Mutating a nanobody against a TfoX/Sxy family protein

The target is a TfoX/Sxy family protein from Hyphomicrobiales, possibly a single domain of it: MAGGTFDPDVLIDLFQPFARVTTRRMFSGFAVYREGIVVALALRDTIYLRCDGETASAFEAEGLLPFTYRTQTGERSLGSYRRMPDICFDDEDALVVWARRAWEAALRTPTKTRKRRTKPA

The starting nanobody, numbered sequentially along its chain: QVQLVETGGGLVQAGGSLRLSCAASGNIRRIFDMGWYRQAPGKQRELVAAIRRSGKIKYADSVQGRFTISRDNAKNAVYLQMNSLTPEDTAVYFCNAKVLLRGYSITTQDYWGQGTQVTVSS

Computed backbone of the complex, before any changes:
Amino acid sequence: MAGGTFDPDVLIDLFQPFARVTTRRMFSGFAVYREGIVVALALRDTIYLRCDGETASAFEAEGLLPFTYRTQTGERSLGSYRRMPDICFDDEDALVVWARRAWEAALRTPTKTRKRRTKPA
Amino acid sequence: QVQLVETGGGLVQAGGSLRLSCAASGNIRRIFDMGWYRQAPGKQRELVAAIRRSGKIKYADSVQGRFTISRDNAKNAVYLQMNSLTPEDTAVYFCNAKVLLRGYSITTQDYWGQGTQVTVSS
Repeated sequence: MAGGTFDPDVLIDLFQPFARVTTRRMFSGFAVYREGIVVALALRDTIYLRCDGETASAFEAEGLLPFTYRTQTGERSLGSYRRMPDICFDDEDALVVWARRAWEAALRTPTKTRKRRTKPA
Repeated sequence: QVQLVETGGGLVQAGGSLRLSCAASGNIRRIFDMGWYRQAPGKQRELVAAIRRSGKIKYADSVQGRFTISRDNAKNAVYLQMNSLTPEDTAVYFCNAKVLLRGYSITTQDYWGQGTQVTVSS
């Protein structure tokens, strides 16, 4: 479908009221990081926020669904990521509230990455 | 639909100044970038200056230090202060906005104003 463009800096601009974020390309889109921790995924043209058991009810109250995708063995979902509410695109205060929830969930259950045990001098 | 309205063009002597203004109106979700392009007779339209919602700015080399772009996000407006003008700045100046599409998309669409003439006499 023609008519629009995607610039990953749109993600940096969008999240600016919450924090300075960075992006990294993935096979299916972009991961959005704050301080080296994934807080959101941009998959296709939809943003999904980090979610855990403590924040799940807030997403469910808004009817915000997990990302689902098809594999060779059937449909899968990413239960730890839920759709960002549409109001976040129009209301910076709402963005900050929802992004903070994602950040707090990410801190409680960080995505595992291999860290070196020895710190640089 | 988004409309851009430019004001502030005109005739000015070399060494003089002009200030261009542009405001966006209509069904606007969020404007990612705003900026100014110019087109002189027989030439391609070229970037003059652009400013991101965050405040990040880009200038063409030929105007760096002489022109200042600024933006008012609450008014969906962009401004271009043009100082130390030369006849080579003579062109039609166009306002541009990159606007986020409605729905779940993070894709932008370009919108353009009708243009305002700037003429710098020697």

All structures and changes in binding are computed, not measured.

Step 1. For R29K, Y104I and T108H, predicted binding is much lower than for the starting design. In that design, the binder's Arg29 in CDR1 forms salt bridges with the target's Asp86 and Asp90, while in CDR3 Tyr104 rests against target Arg83 and Thr108 grazes the N-terminal loop. Lysine keeps the charge but lacks arginine's broad hydrogen-bonding head. The variant cannot be placed reliably, so its contacts are unknown.

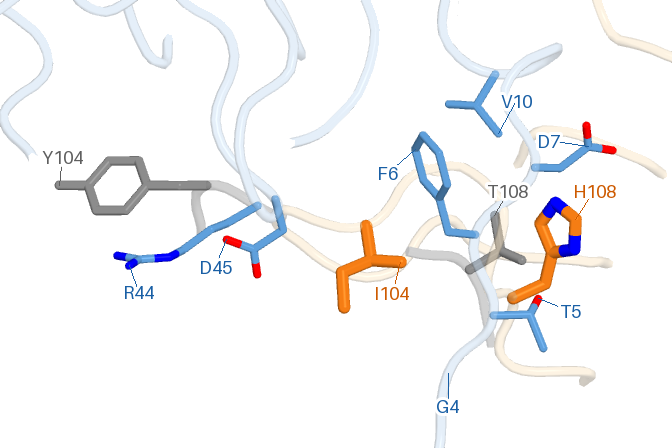
Y104I and T108H laid onto the earlier pose near target Thr5, Val10 and Asp45, with old side chains gray, new ones orange and target residues blue. Throughout, dashed lines are the polar contacts of just the one model drawn; the text goes by what most predictions agree on, which may be fewer bonds.

Step 2. The mutations are R29M, R30T and F32L, and predicted binding worsens sharply. Binder Arg30 had touched the target's Leu14 and hydrogen-bonded to its Phe89 backbone, and binder Phe32 had covered target Asp9, Val10 and Asp13. Removing both arginines beside an acidic surface plausibly costs attraction, though no dependable pose emerges to confirm it.

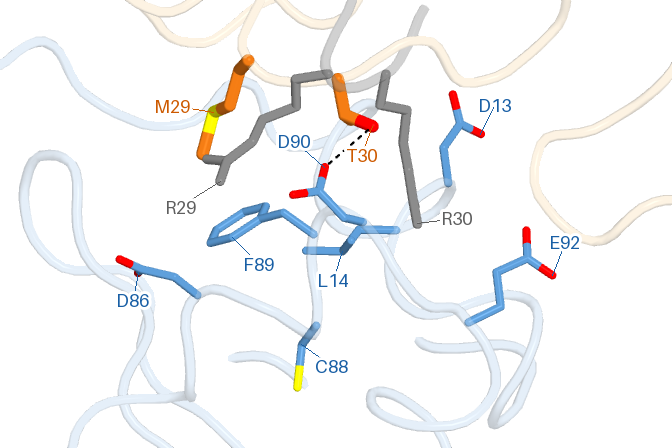
R30T and R29M near target Leu14, Asp86, Phe89 and Asp90.

Step 3. The predicted outcome for F32W, R53K and S105Y, compared with the running best, is a loss. Arg53 in the binder's CDR2 had paired with target Glu92, and Ser105 in CDR3 had sat against target Asp45. Tryptophan and tyrosine add bulk where side chains already meet the target. Crowding is possible, but the variant's placement is uncertain.

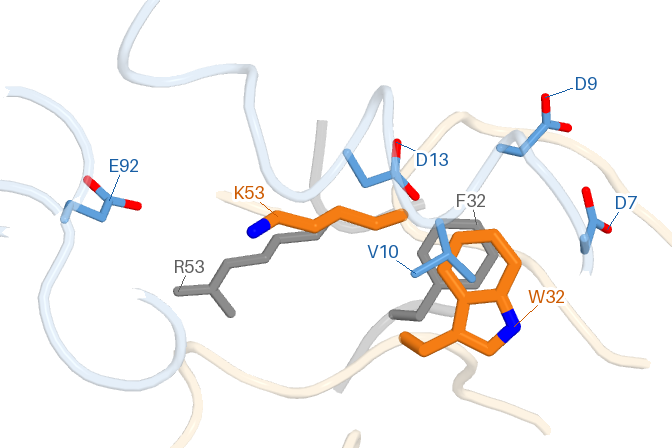
F32W and R53K near target Val10, Asp13 and Glu92.

Step 4. For R52L, R53Y and G103V, predicted binding is lower. The CDR2 arginines had formed salt bridges, Arg52 with the target's Asp7 and Asp9 and Arg53 with its Glu92, which neither replacement can do. Valine also restricts the CDR3 backbone where glycine had skimmed target Asp86. The new pose is too doubtful to separate these effects.

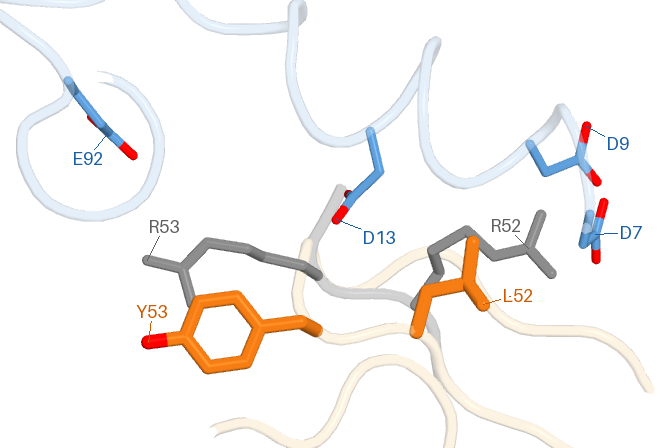
R53Y and R52L near target Asp7, Asp9, Asp13 and Glu92.

Step 5. Here the mutations are F32L, G103H and T108R, and modelled binding worsens greatly. Leucine removes the ring lying over target Val10, while histidine and arginine put large side chains at CDR3 positions that made only light contact. No reliable pose results. Extra positive charge evidently does not guarantee a predicted gain, even against acidic residues.

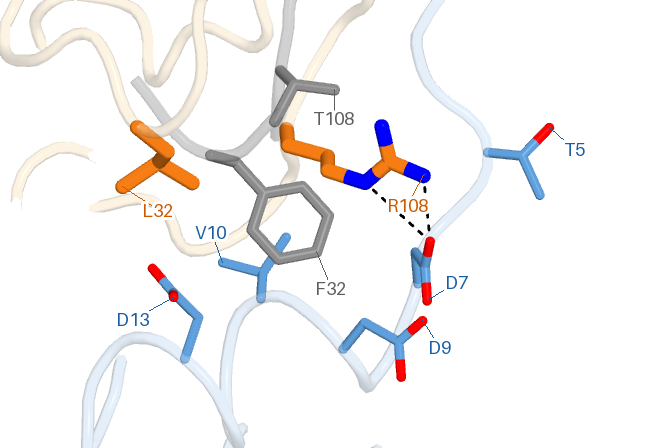
T108R and F32L near target Thr5, Asp7, Val10 and Asp13.

Step 6. The predicted outcome for L100F, R102G and T107R, all in CDR3, is a large gain. Binder Leu100 had only brushed target Val10, whereas Phe100 lies against Val10, Leu14 and Phe89, apparently filling a hydrophobic patch between helices. Binder Arg107 keeps threonine's contact with target Gly4 and Thr5, reaches Phe6, hydrogen-bonds to the Gly4 backbone and forms a salt bridge with Asp45. Position 102 stays peripheral.

Elsewhere, binder Arg30 gains a salt bridge with target Asp86, while the bridges from binder Arg29 to target Asp90 and binder Arg53 to target Glu92 disappear. Phe100 and Arg107 are the likeliest contributors, though neither is tested alone. All three mutations enter the running best.

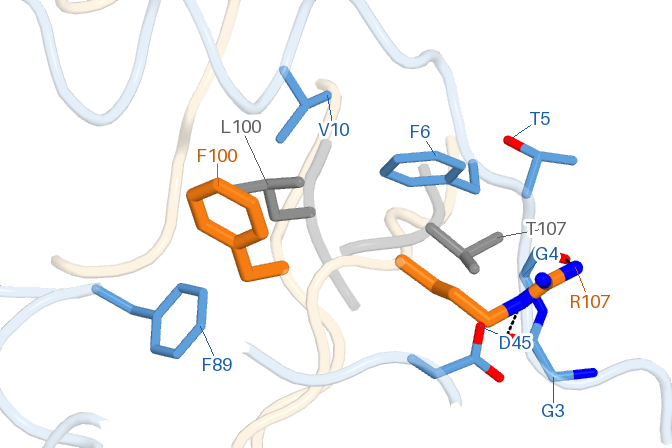
T107R and L100F near target Gly4, Phe6, Val10, Asp45 and Phe89.

Step 7. For R29Y, F32Y and F100T, predicted binding is much lower. Binder Arg29 had leaned on target Asp90, and the rings of Phe32 and Phe100 had both met target Val10. Small, polar threonine would probably leave the hydrophobic patch uncovered, and each tyrosine brings a hydroxyl to accommodate. With the pose unresolved, this remains inference.

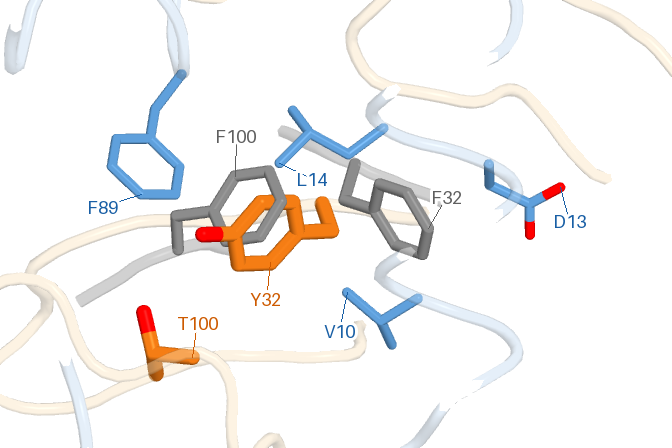
F32Y and F100T near target Val10, Asp13, Leu14 and Phe89.

Step 8. The mutations are R53S, S54N and F100L, and predicted binding worsens. Binder Ser53 hydrogen-bonds to target Asp13, where arginine had reached the Phe89 backbone and Glu92. Binder Asn54 preserves serine's contacts with target Asp13 and Gln16. Leu100 only grazes target Val10 and Phe89 and no longer reaches Leu14, suggesting that it underfills the patch. The CDR1 salt bridges also rearrange, with Arg30 losing target Asp86 and gaining Asp13.

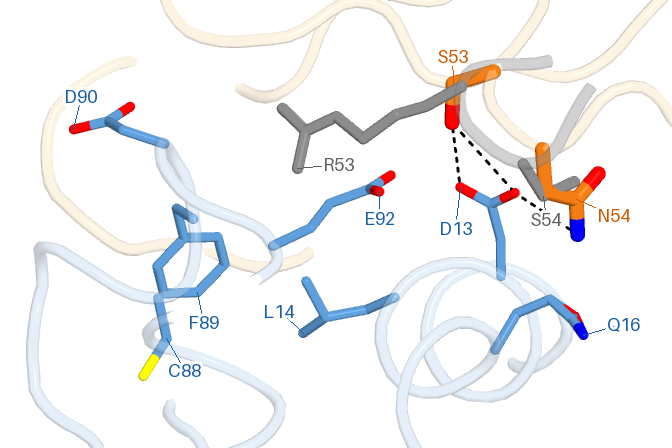
R53S and S54N near target Asp13, Gln16, Phe89 and Glu92.

Step 9. Against the running best, the predicted outcome for Y104F, S105V and R107K is a large loss. Binder Tyr104 had rested on target Arg83, Pro85 and Asp86, with backbone hydrogen bonds to Thr46 and Asp86, and Ser105 had lightly touched target Asp45. The mutations remove hydroxyls, and lysine may struggle to span the target's Gly4 and Asp45 as arginine does. Although the changes look modest, no trustworthy pose is found.

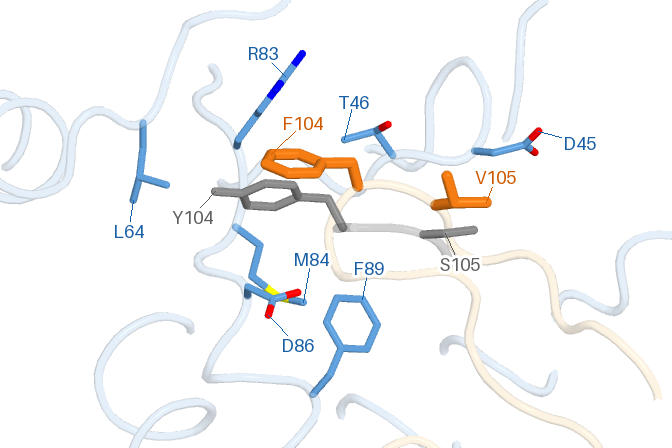
Y104F and S105V near target Asp45, Thr46, Arg83 and Asp86.

Step 10. For R29V, G102F and S105T, computed binding is much lower. Valine shortens the side chain lying on target Asp90. Binder Gly102 and Ser105 had made only glancing contact, and a ring or branched side chain could alter the shape of CDR3. The variant has no well-defined pose, so the contacts leave the result unexplained.

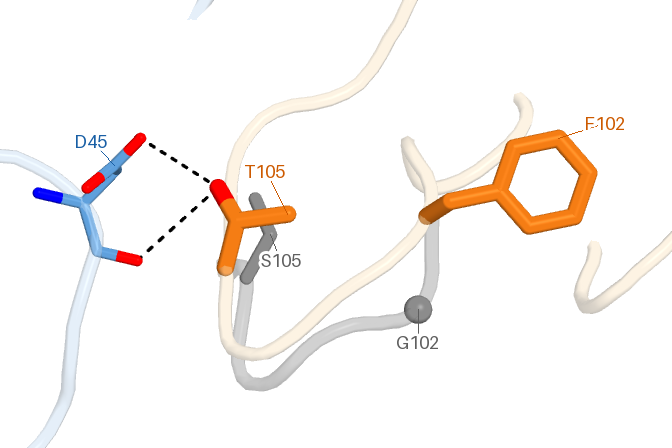
S105T and G102F near target Asp45.

Step 11. This step introduces F32I, F100L and R107D, and predicted binding worsens sharply. The binder gives up both aromatic rings over target Val10. Aspartate at 107 also puts a negative charge where arginine had paired with target Asp45, so repulsion is plausible, although the complex cannot be modelled with confidence.

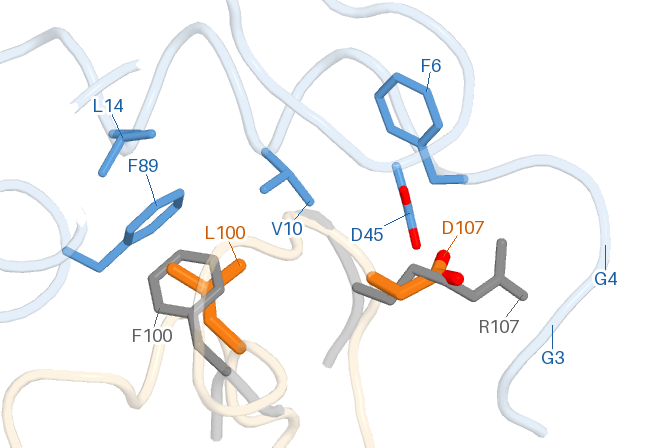
R107D and F100L near target Gly4, Val10, Asp45 and Phe89.

Step 12. The predicted outcome for D33T, G102R and R107L is a loss. Binder Leu107 still touches target Gly4, Thr5, Phe6 and Asp45, but without arginine's salt bridge and hydrogen bond. Neither Thr33 nor Arg102 makes lasting contact with the target, and binder Tyr104 and Ile106 lose their contacts with target Thr46. Filling the space at 107 appears insufficient without the polar interactions.

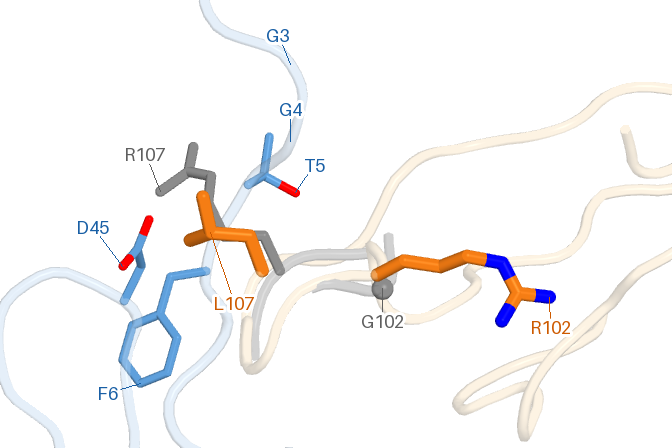
R107L and G102R near target Gly4, Thr5, Phe6 and Asp45.

Step 13. For R29P, I106T and T108V, predicted binding is much lower. Binder Ile106 had nestled among the target's Phe6, Asp45, Thr46, Ile47 and Phe89. Threonine keeps most of these and adds a hydrogen bond to the Asp45 backbone, but loses Thr46 and brings a polar group into largely hydrophobic surroundings, which may be costly.

Binder Pro29 hardly reaches target Asp90, while Val108 retains the backbone pairing with target Thr5. The binder's Arg53 and Tyr104 also lose hydrogen bonds, so the damage may be distributed.

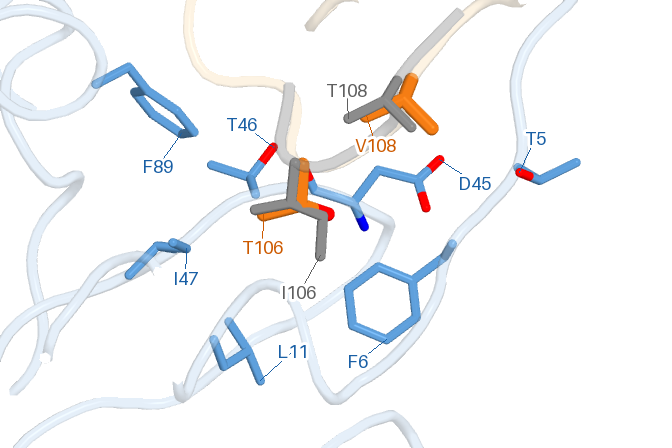
I106T and T108V near target Thr5, Phe6, Ile47 and Phe89.

Step 14. The mutations are R29I, R30N and S105V, and predicted binding worsens greatly. Binder Arg30 had formed salt bridges with target Asp86 and Asp90, which short, neutral asparagine cannot replace. Isoleucine and valine also put nonpolar groups near target Asp90 and Asp45. The lost charge is a plausible cause, but the variant's position on the target is uncertain.

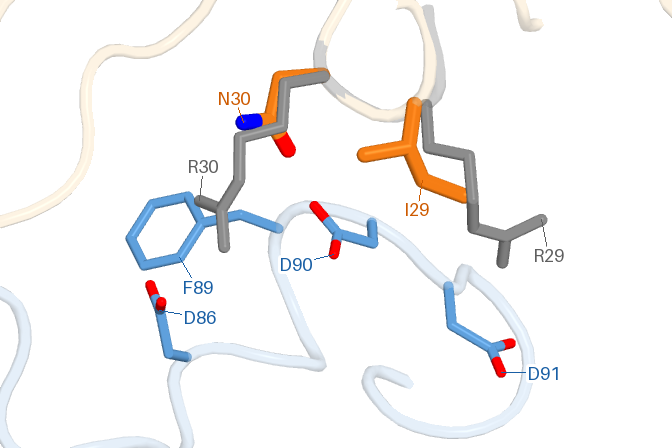
R30N and R29I laid onto the earlier pose near target Asp86, Phe89 and Asp90.

Step 15. Relative to the running best, the predicted outcome for R52S, F100Y and L101F is a large loss. Binder Arg52 had lain against target Asp13, and Leu101 had brushed target Gly3 and Gly4. Tyrosine keeps the ring at 100 but adds a hydroxyl that may suit the hydrophobic patch poorly. No dependable pose is available to check this.

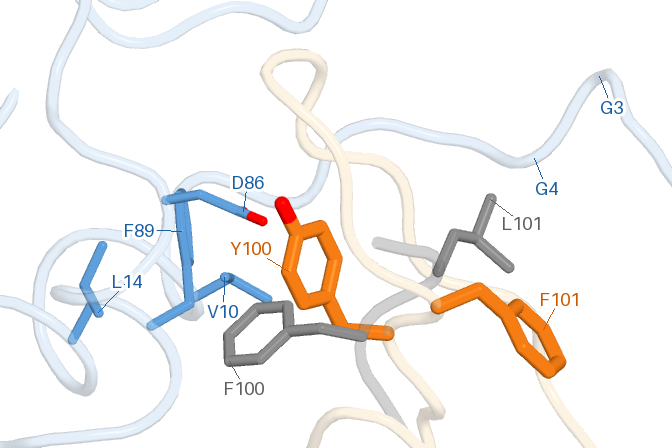
F100Y and L101F near target Gly4, Val10, Leu14 and Phe89.

Step 16. For R29S, D33S and L101P, predicted binding is higher. Binder Ser29 keeps contact with target Asp90 and adds a hydrogen bond to it. Ser33 and Pro101 make no persistent contact, but the first removes a negative charge from a binder facing acidic residues, and the second may stiffen CDR3.

Binder Arg30 and Gly103 gain hydrogen bonds with target Asp86, while Arg107 and Thr108 lose contacts with target Thr5. The credit cannot be divided, and all three mutations join the running best.

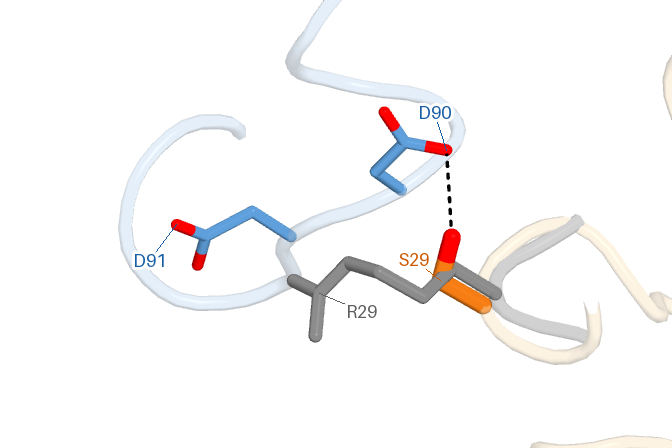
R29S near target Asp90 and Asp91.

Step 17. This step makes R52S, F100L and R107T, and predicted binding worsens sharply. Binder Ser52 hydrogen-bonds to target Asp13 but gives up arginine's salt bridge with Asp7. Leu100 retains only target Phe89, and Thr107 touches target Gly4 and Thr5 without bridging to Asp45. The binder's Arg30 and Tyr104 lose hydrogen bonds too. These losses fit the idea that Phe100 and Arg107 matter, though R52S confounds the comparison.

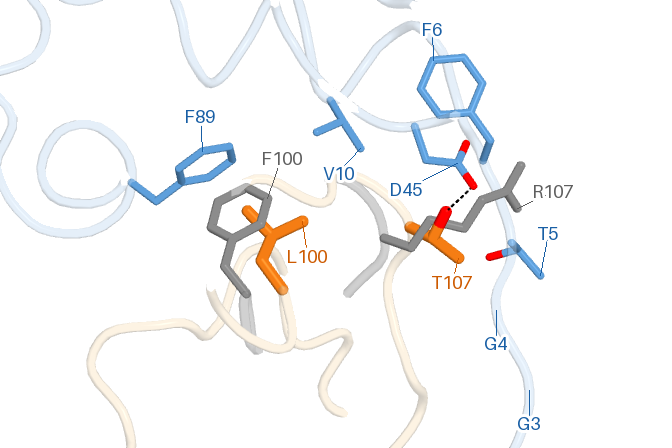
R107T and F100L near target Gly4, Val10, Asp45 and Phe89.

Step 18. The predicted outcome for R53F, G103S and Y104V, set against the running best, is a large loss. Phenylalanine cannot make the hydrogen bond from binder Arg53 to the target's Phe89 backbone. Serine and valine may disturb the CDR3 stretch whose backbone bonds to target Asp86 and Thr46, and valine removes the ring beside target Arg83 and Pro85. The resulting pose is again unreliable.

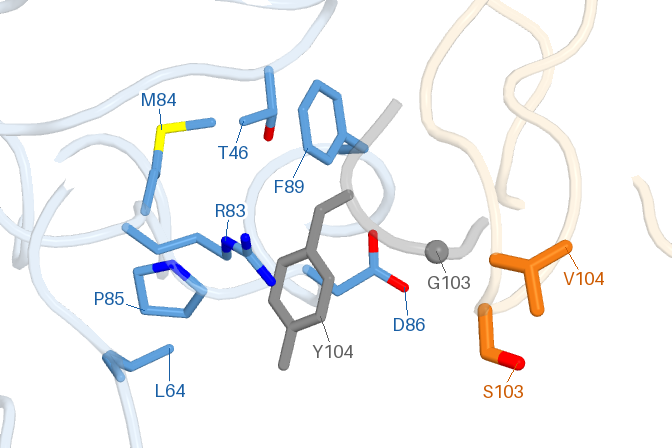
Y104V and G103S laid onto the earlier pose near target Thr46, Arg83, Pro85 and Asp86.

The best design overall comes from step 16 and carries R29S, D33S, L100F, L101P, R102G and T107R. It is predicted to bind far better than the start, with moderate confidence in its interface.

Its sequence is: QVQLVETGGGLVQAGGSLRLSCAASGNISRIFSMGWYRQAPGKQRELVAAIRRSGKIKYADSVQGRFTISRDNAKNAVYLQMNSLTPEDTAVYFCNAKVFPGGYSIRTQDYWGQGTQVTVSS

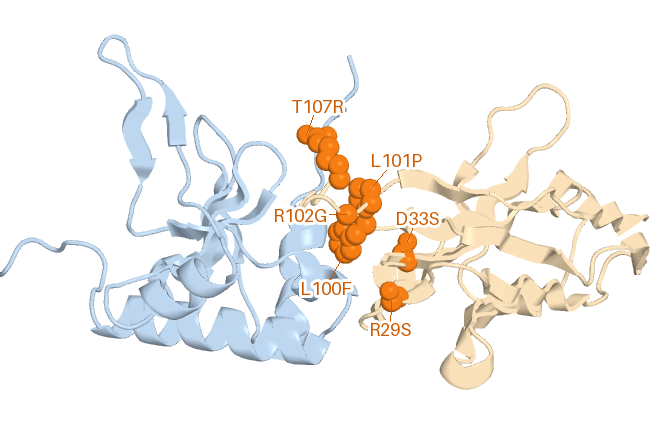
The whole final complex, with the target pale blue, the binder pale orange and side chains that differ from the start as orange spheres.

The predictions favor a binder that covers this target's hydrophobic patches and offers charges and hydrogen bonds to the surrounding aspartates. In CDR3, that means phenylalanine at 100 against target Val10, Leu14 and Phe89, isoleucine at 106 among target Phe6, Ile47 and Phe89, and arginine at 107 linking target Asp45 and Gly4. Binder Gly103 and Tyr104 supply backbone hydrogen bonds, with the tyrosine ring beside target Arg83 and Pro85.

In CDR1, the predictions favor serine at 29 beside target Asp90, arginine at 30 pairing with target Asp86 and Asp90, and phenylalanine at 32 over target Val10. In CDR2, they favor arginines at 52 and 53, reaching the target's Asp7 and Phe89 backbone respectively, and serine at 54 bonding to target Asp13.

They disfavor smaller or more polar residues at binder positions 100 and 106, replacing the arginines at 30, 52, 53 or 107, and adding bulk at 102, 103 or 105. Because every step combines mutations and many variants have uncertain poses, each single-position preference remains an inference.